Student: The target is a DUF7768 domain-containing protein from Actinomycetes.

Target sequence: MKTRKPQWFEPDIQARLDATERARVVYICSPYSGDTRRNTHLASCYARHALEEGYTPIASHLLLPQFMDEETEREKALTQATILLSLCDEIWIFGHLTEGMVAEWKAALALGIEVRTFATFNTVAPDGHEIVGIQETTPPANGFVPCEGCEECQGGEAK

Starting binder: LRERVMDLFDRIEELFALLQEAREAGDDERAREIAREINRLKRELRSVAAELMEEQRRERGRRRR

In silico complex, binder last:
Amino acid sequence: MKTRKPQWFEPDIQARLDATERARVVYICSPYSGDTRRNTHLASCYARHALEEGYTPIASHLLLPQFMDEETEREKALTQATILLSLCDEIWIFGHLTEGMVAEWKAALALGIEVRTFATFNTVAPDGHEIVGIQETTPPANGFVPCEGCEECQGGEAK
Amino acid sequence: LRERVMDLFDRIEELFALLQEAREAGDDERAREIAREINRLKRELRSVAAELMEEQRRERGRRRR
């Protein structure tokens, strides 16, 4: 029962408003430059992963190219991405680092935004579409490696 | 910790400059070697940044400056 706010809306609208109080918004940090068409598709996959995990994704690479050129307007794009990041609760870093991703990681630390990292594994399904395997690689709080023996963790092979 | 994180970022940024040079020169083997080193530093940065985030949480609960 909520008595602090008036019930001005129909139940379905009120339910959506209530969800904003529990929402976790996550910034999708991923490569863009180079094969931008493929990297845009991959960003969609990462955003979908966050959505399926119950988070609300913001992917600058799905938004900013609609109205700006991230490569020729690099400084403006980095500023806009940082502003978008400042609205998020977490940054999720996918795949290999790029210069833009480093800038966003630095910004996240300065803003006190929680950082999570993910390894990605790309393959092609029999019908030709790209399948993206995603595995979180964020270190546990005590520093132990959470995934041993996987290909992304080969550096941790027993010695 | 903050200094160690900044040093890691500085080194990664330096490696990105070298990576760009290798790609412009068409030196694919050098480019792949530099990319592997960046990935190695990313793994180290992951751990150090996690420690910094925990330190920052304790500082907010303890004092301000």

Nothing here was measured; all structures and effects on binding are a model's predictions.

What comes of mutating the binder's arginine 46 to alanine and methionine 53 to serine, both in helix 2?

Tutor: The starting binder has no reliable placement, so neither has contacts to describe. The variant ranks better and becomes the reference. Ala46 rests against the target's Trp105 and Thr117, while Ser53 finds no lasting partner. Shorter side chains may let the helix approach, though the credit is shared.

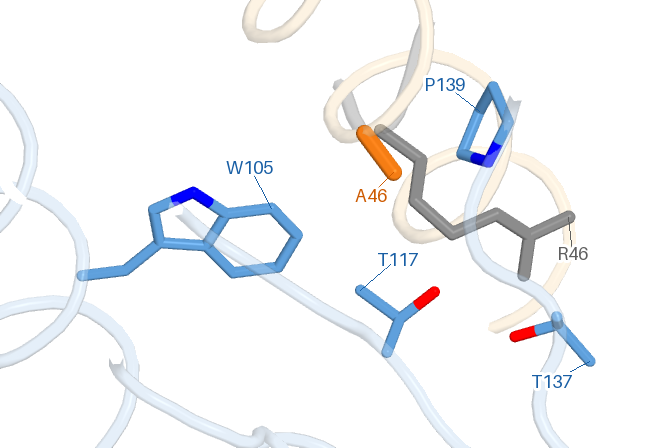
Arginine 46 to alanine (old side chain gray, new orange), with the target's Trp105, Thr117, Thr137 and Pro139 in blue. The close-ups each come from a single predicted structure, whose polar contacts are dashed; the text counts only contacts that most of the models share.

Student: Next, glutamine 20 to asparagine, asparagine 39 to aspartate and glutamate 51 to alanine?

Tutor: Of these, only Asn39 reached the target, grazing Gly95 and His96. Predicted binding is stronger, and all three are kept. Asp39 hydrogen-bonds to the target's His96, while Asn20 brushes its Glu99 and Ala51 its Ala141. The new bond may outweigh packing lost at binder Ile38 and Lys42, but no mutation is isolated.

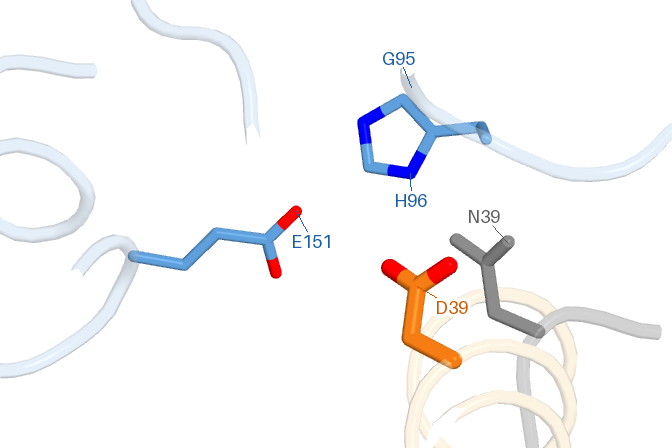
Asparagine 39 to aspartate, with target Gly95, His96 and Glu151.

Student: And isoleucine 12 to phenylalanine with leucine 45 to tryptophan?

Tutor: Ile12, in helix 1, skimmed the target's Leu97 and Val102; Leu45, in helix 2, lay against its Trp105. This variant is far inferior by the score, with no dependable placement. Either ring might crowd the interface.

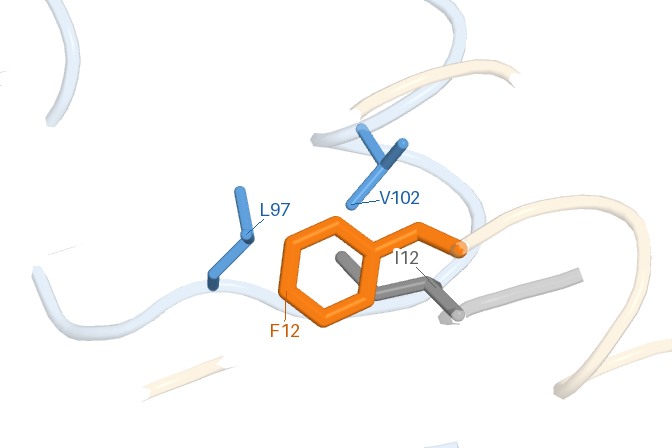
Isoleucine 12 to phenylalanine, with target Leu97 and Val102.

Student: What about valine 5 to glutamine and lysine 42 to serine?

Tutor: Val5 grazed the target's Leu109. Lys42 hydrogen-bonded to the target backbone at Gly95 and Phe118 and leaned on Leu97 and Trp105. The pair ranks far better, giving a new reference. Gln5 brushes Trp105 and Leu109, and Ser42 keeps Leu97. The binder shifts: Glu13 gains target Lys106, and Ala46 and Ala50 gain Thr137, while Phe16 leaves Leu97 and Val102 and Ala46 leaves Trp105. Removing the long lysine may permit a better overall seating.

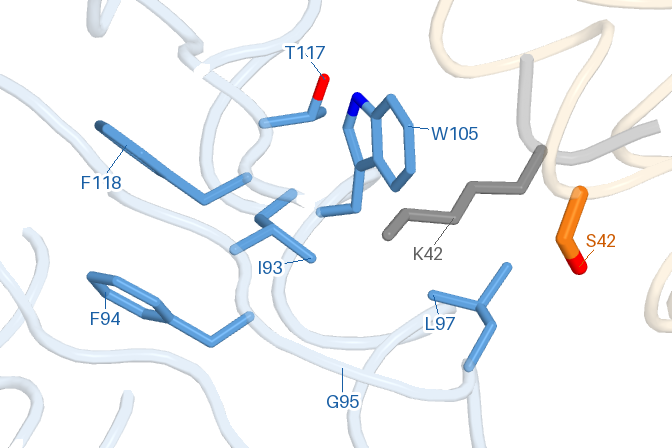
Lysine 42 to serine, with target residues including Gly95, Leu97, Trp105 and Phe118.

Student: Suppose we change glutamine 5 back to valine.

Tutor: Gln5 lightly touched the target's Trp105 and Leu109. Reverting is expected to reduce affinity, so glutamine stays. Val5 only grazes Leu109, and the binder moves, gaining some contacts but losing Glu13's with target Lys106 and Ala46's with Thr117 and Thr137. Glutamine therefore seems to account for part of the previous gain.

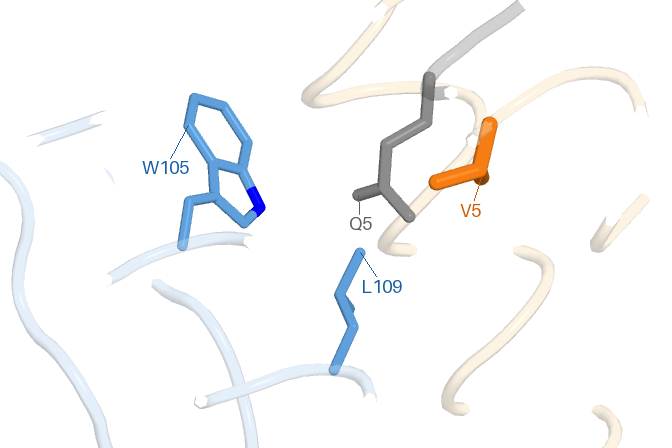
Glutamine 5 to valine, with target Trp105 and Leu109.

Student: How does leucine 45 to tryptophan fare with glutamine 56 to arginine?

Tutor: Leu45 sat against the target's Trp105; Gln56 had no stable partner. Predicted binding is much weaker, and the placement becomes uncertain. Both variants carrying Trp45 fare this way, which suggests too much bulk, although neither tests it alone.

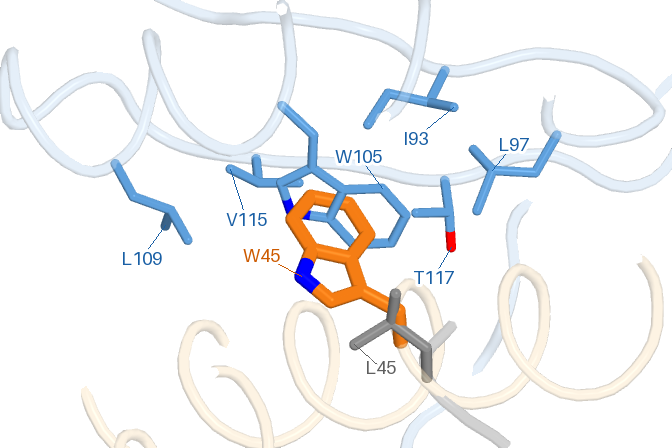
Leucine 45 to tryptophan, overlaid on the earlier pose, with target residues including Leu97, Trp105 and Val115.

Student: Then glutamine 5 to methionine, alanine 46 to glutamine and arginine 57 to phenylalanine?

Tutor: Gln5 brushed the target's Trp105 and Leu109, Ala46 met its Thr117 and Thr137, and Arg57 formed a salt bridge with its Glu114. The variant ranks far worse. Met5 packs against both of glutamine's neighbors, but Gln46 keeps only Thr117, Phe57 loses steady contact, and Ala50 slides off target Thr137 and Pro139. Lost charge or added bulk could be responsible.

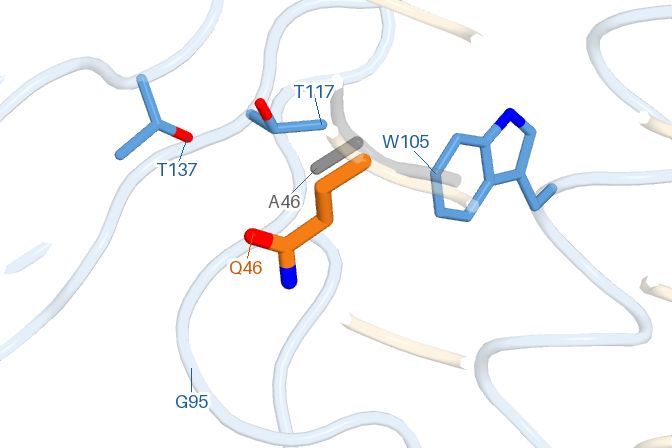
Alanine 46 to glutamine, with target Gly95, Trp105, Thr117 and Thr137.

Student: Consider phenylalanine 9 to methionine, phenylalanine 16 to alanine and leucine 45 to isoleucine.

Tutor: Phe9 covered the target's Val102, Trp105, Lys106 and Leu109, Phe16 its Thr98 and Glu99, and Leu45 its Trp105. Together the mutations are predicted to be very harmful. No trustworthy placement remains, perhaps because both helices lose fit at once.

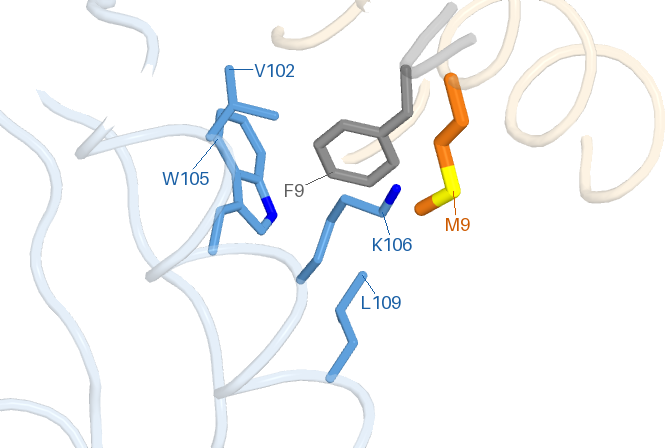
Phenylalanine 9 to methionine, overlaid on the earlier pose, with target Val102, Trp105, Lys106 and Leu109.

Student: And phenylalanine 9 to arginine, alanine 50 to valine and arginine 65 to lysine?

Tutor: Phe9 had those same neighbors, Ala50 nestled against the target's Thr137, Thr138 and Pro139, and terminal Arg65 was free. By the score this is far inferior, again without a reliable placement. Arg9 might repel target Lys106, or Val50 might crowd that loop.

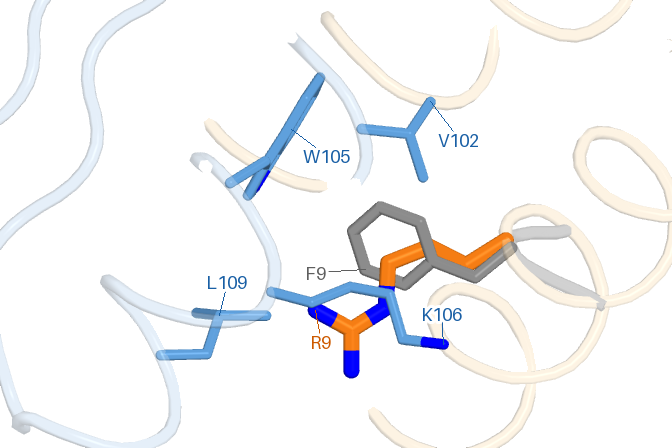
Phenylalanine 9 to arginine, overlaid on the earlier pose, with target Val102, Trp105, Lys106 and Leu109.

Student: What does isoleucine 12 to phenylalanine do alone?

Tutor: Ile12 made only glancing contact with the target's Leu97 and Val102. The mutation is expected to reduce affinity greatly. Phe12 packs against Leu97 and Phe16 gains Val102, but Glu13 loses target Val102 and Lys106. The ring probably disturbs how helix 1 lies.

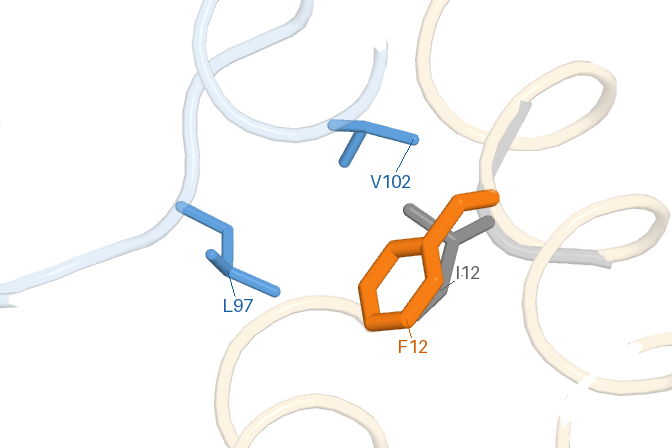
Isoleucine 12 to phenylalanine, with target Leu97 and Val102.

Student: Glutamine 56 to asparagine?

Tutor: Gln56 had no persistent target contact. The swap is predicted to be harmless, but is not adopted. Asn56 is equally unengaged, which may explain the tolerance, although Glu13's packing on target Lys106 lapses.

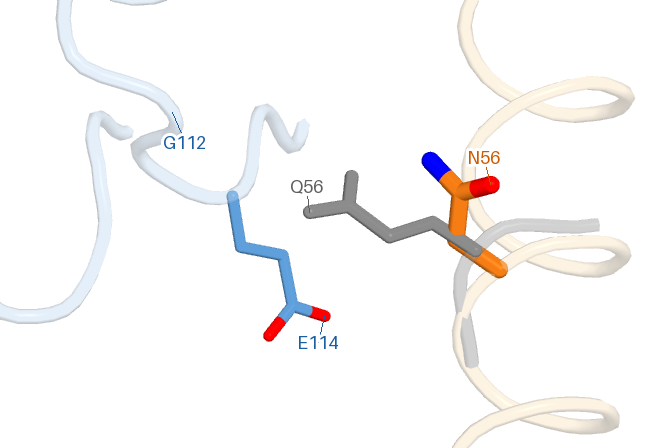
Glutamine 56 to asparagine, with target Gly112 and Glu114.

Student: How about arginine 57 to phenylalanine by itself?

Tutor: Arg57 paired with the target's Glu114. The variant ranks far worse. Phe57 finds no partner, and the binder shifts, pulling Ala46 off target Thr137 and Ala50 off Thr137 and Pro139. A positive charge probably helps anchor this end, and this mutation could suffice to explain the earlier triple containing it.

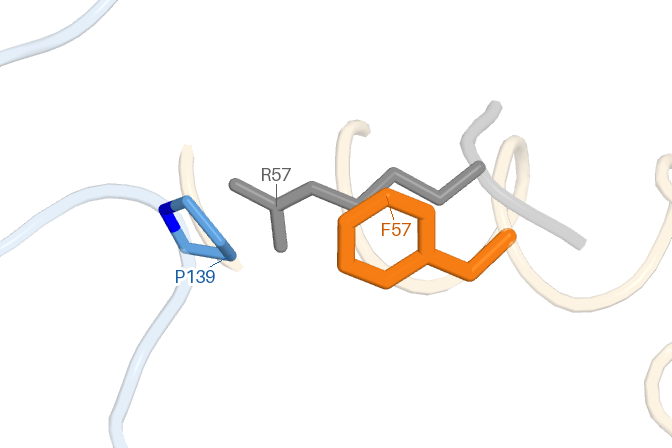
Arginine 57 to phenylalanine, the old binder overlaid on the new pose, with target Pro139.

Student: And phenylalanine 9 to alanine?

Tutor: Phe9 spanned the target's Val102, Trp105, Lys106 and Leu109. Its removal is predicted to be helpful, and this becomes the reference. Ala9 keeps only Lys106, but Gln5 now hydrogen-bonds to Trp105, and both Gln5 and Arg2 pack against Leu109. Ala46 loses target Thr137, and Arg57 its bridge to Glu114. A small residue may let helix 1 settle closer, which the longer methionine and arginine might not allow.

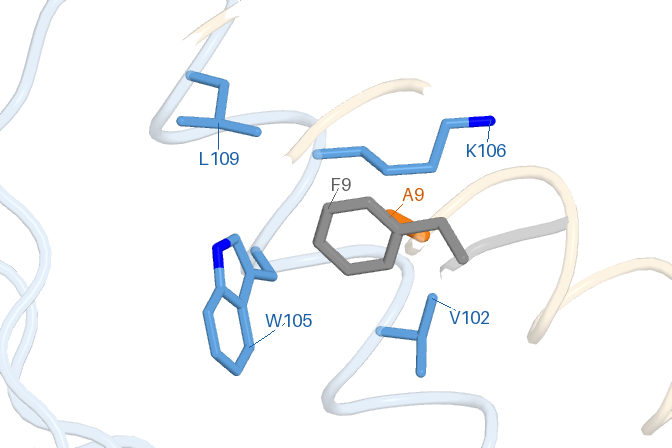
Phenylalanine 9 to alanine, with target Val102, Trp105, Lys106 and Leu109.

Student: What of isoleucine 12 to leucine?

Tutor: Ile12 still just skimmed the target's Leu97 and Val102. The ranking is about level, so isoleucine stays. Leu12 packs against Val102; apparently a similar-sized aliphatic chain fits where a ring is disruptive.

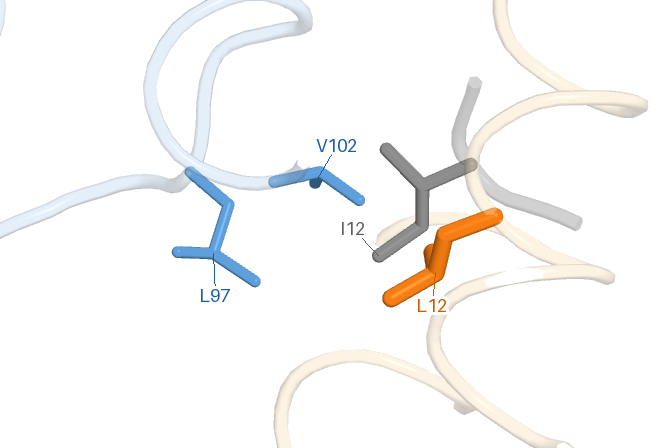
Isoleucine 12 to leucine, with target Leu97 and Val102.

Student: Now glutamine 5 to valine with serine 42 to alanine?

Tutor: Gln5 bonded to the target's Trp105 and touched its Leu109; Ser42 rested on its Leu97. Predicted binding is much weaker. Val5 retains Leu109 but cannot make the hydrogen bond, and Ala42 only brushes Leu97 and Trp105. The binder shifts, restoring Arg57's bridge to target Glu114 but costing contacts at Arg2, Met6 and Ala50. Valine ranked worse before, so it probably contributes; alanine's share is unknown.

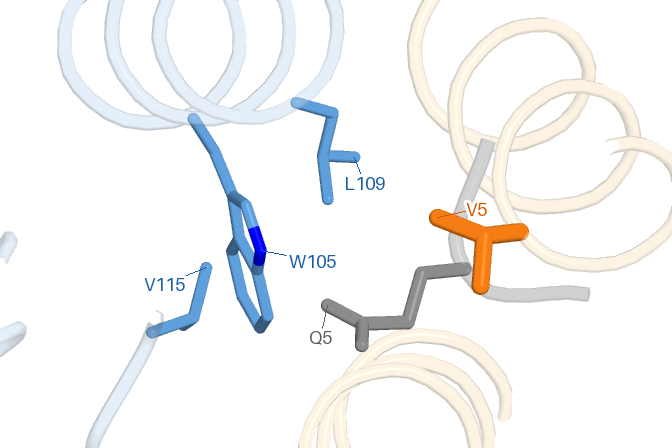
Glutamine 5 to valine, with target Trp105, Leu109 and Val115.

Student: Leucine 1 to glycine?

Tutor: Leu1, at the binder's tip, had no regular target contact. The variant is superior by the score and becomes the reference. Gly1 has none either, so the contacts leave this gain unexplained.

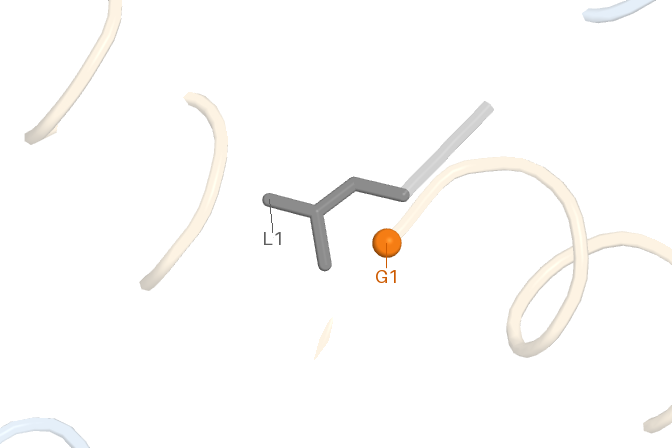
Leucine 1 to glycine, with no target residue close enough to draw.

Student: And aspartate 10 to glutamate with glutamate 44 to threonine?

Tutor: Asp10 formed a salt bridge with the target's Lys106, while Glu44 was unengaged. Predicted binding is essentially unchanged, and the reference stands. Glu10 packs against Lys106 without the bridge, and Thr44 stays clear. Keeping a negative charge near the lysine may be enough.

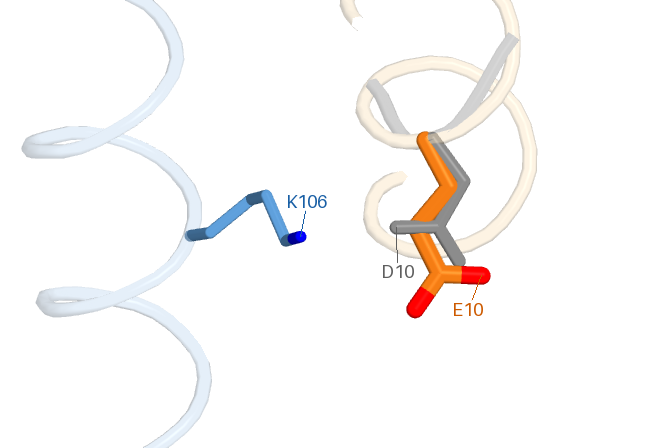
Aspartate 10 to glutamate, with target Lys106.

Student: Which design is best overall?

Tutor: The Gly1 reference, which ranks far better than the start and has a confidently predicted interface.

Final binder: GRERQMDLADRIEELFALLNEAREAGDDERAREIAREIDRLSRELASVAAALSEEQRRERGRRRR

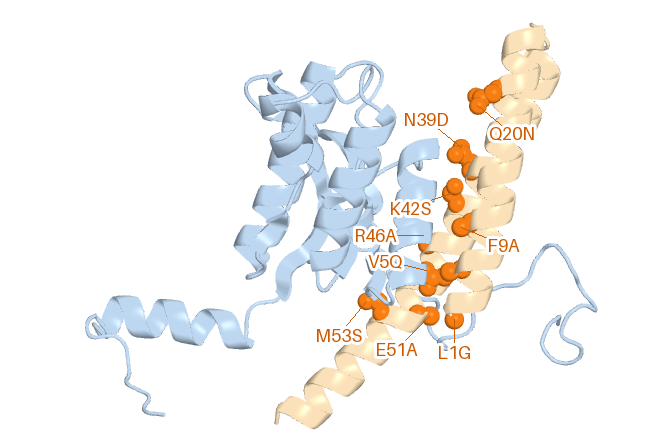
The final complex, target pale blue and binder pale orange, with side chains that differ from the start as orange spheres.

Student: So what does this target want from a binder?

Tutor: Along binder helix 1, the predictions favor glutamine at 5, bonding to target Trp105, alanine at 9, and a medium aliphatic residue at 12. In the final model, Arg2 and Met6 cover target Leu109, acidic Asp10 and Glu13 pair with Lys106, Phe16 lies over Thr98, Glu99 and Val102, and Asn20 bonds to Glu99.

Along helix 2, they favor Leu45 against target Trp105 amid small residues: Ser42 at Leu97, Ala46 at Thr117, Ala49 at Trp105 and Val115, Ala50 at the Thr137 to Pro139 loop, and Ser53 bonding to Glu114. None of these was tested singly. Positive charge suits the far end, where Arg57 finally pairs with target Glu136, and Arg60 with Glu90 and Glu114.

The predictions argue against valine at 5 and phenylalanine at 9, 12 or 57, and less certainly against added bulk at 45, 46 or 50. They favor side chains that let both helices sit well, even when a larger one would touch more of the target.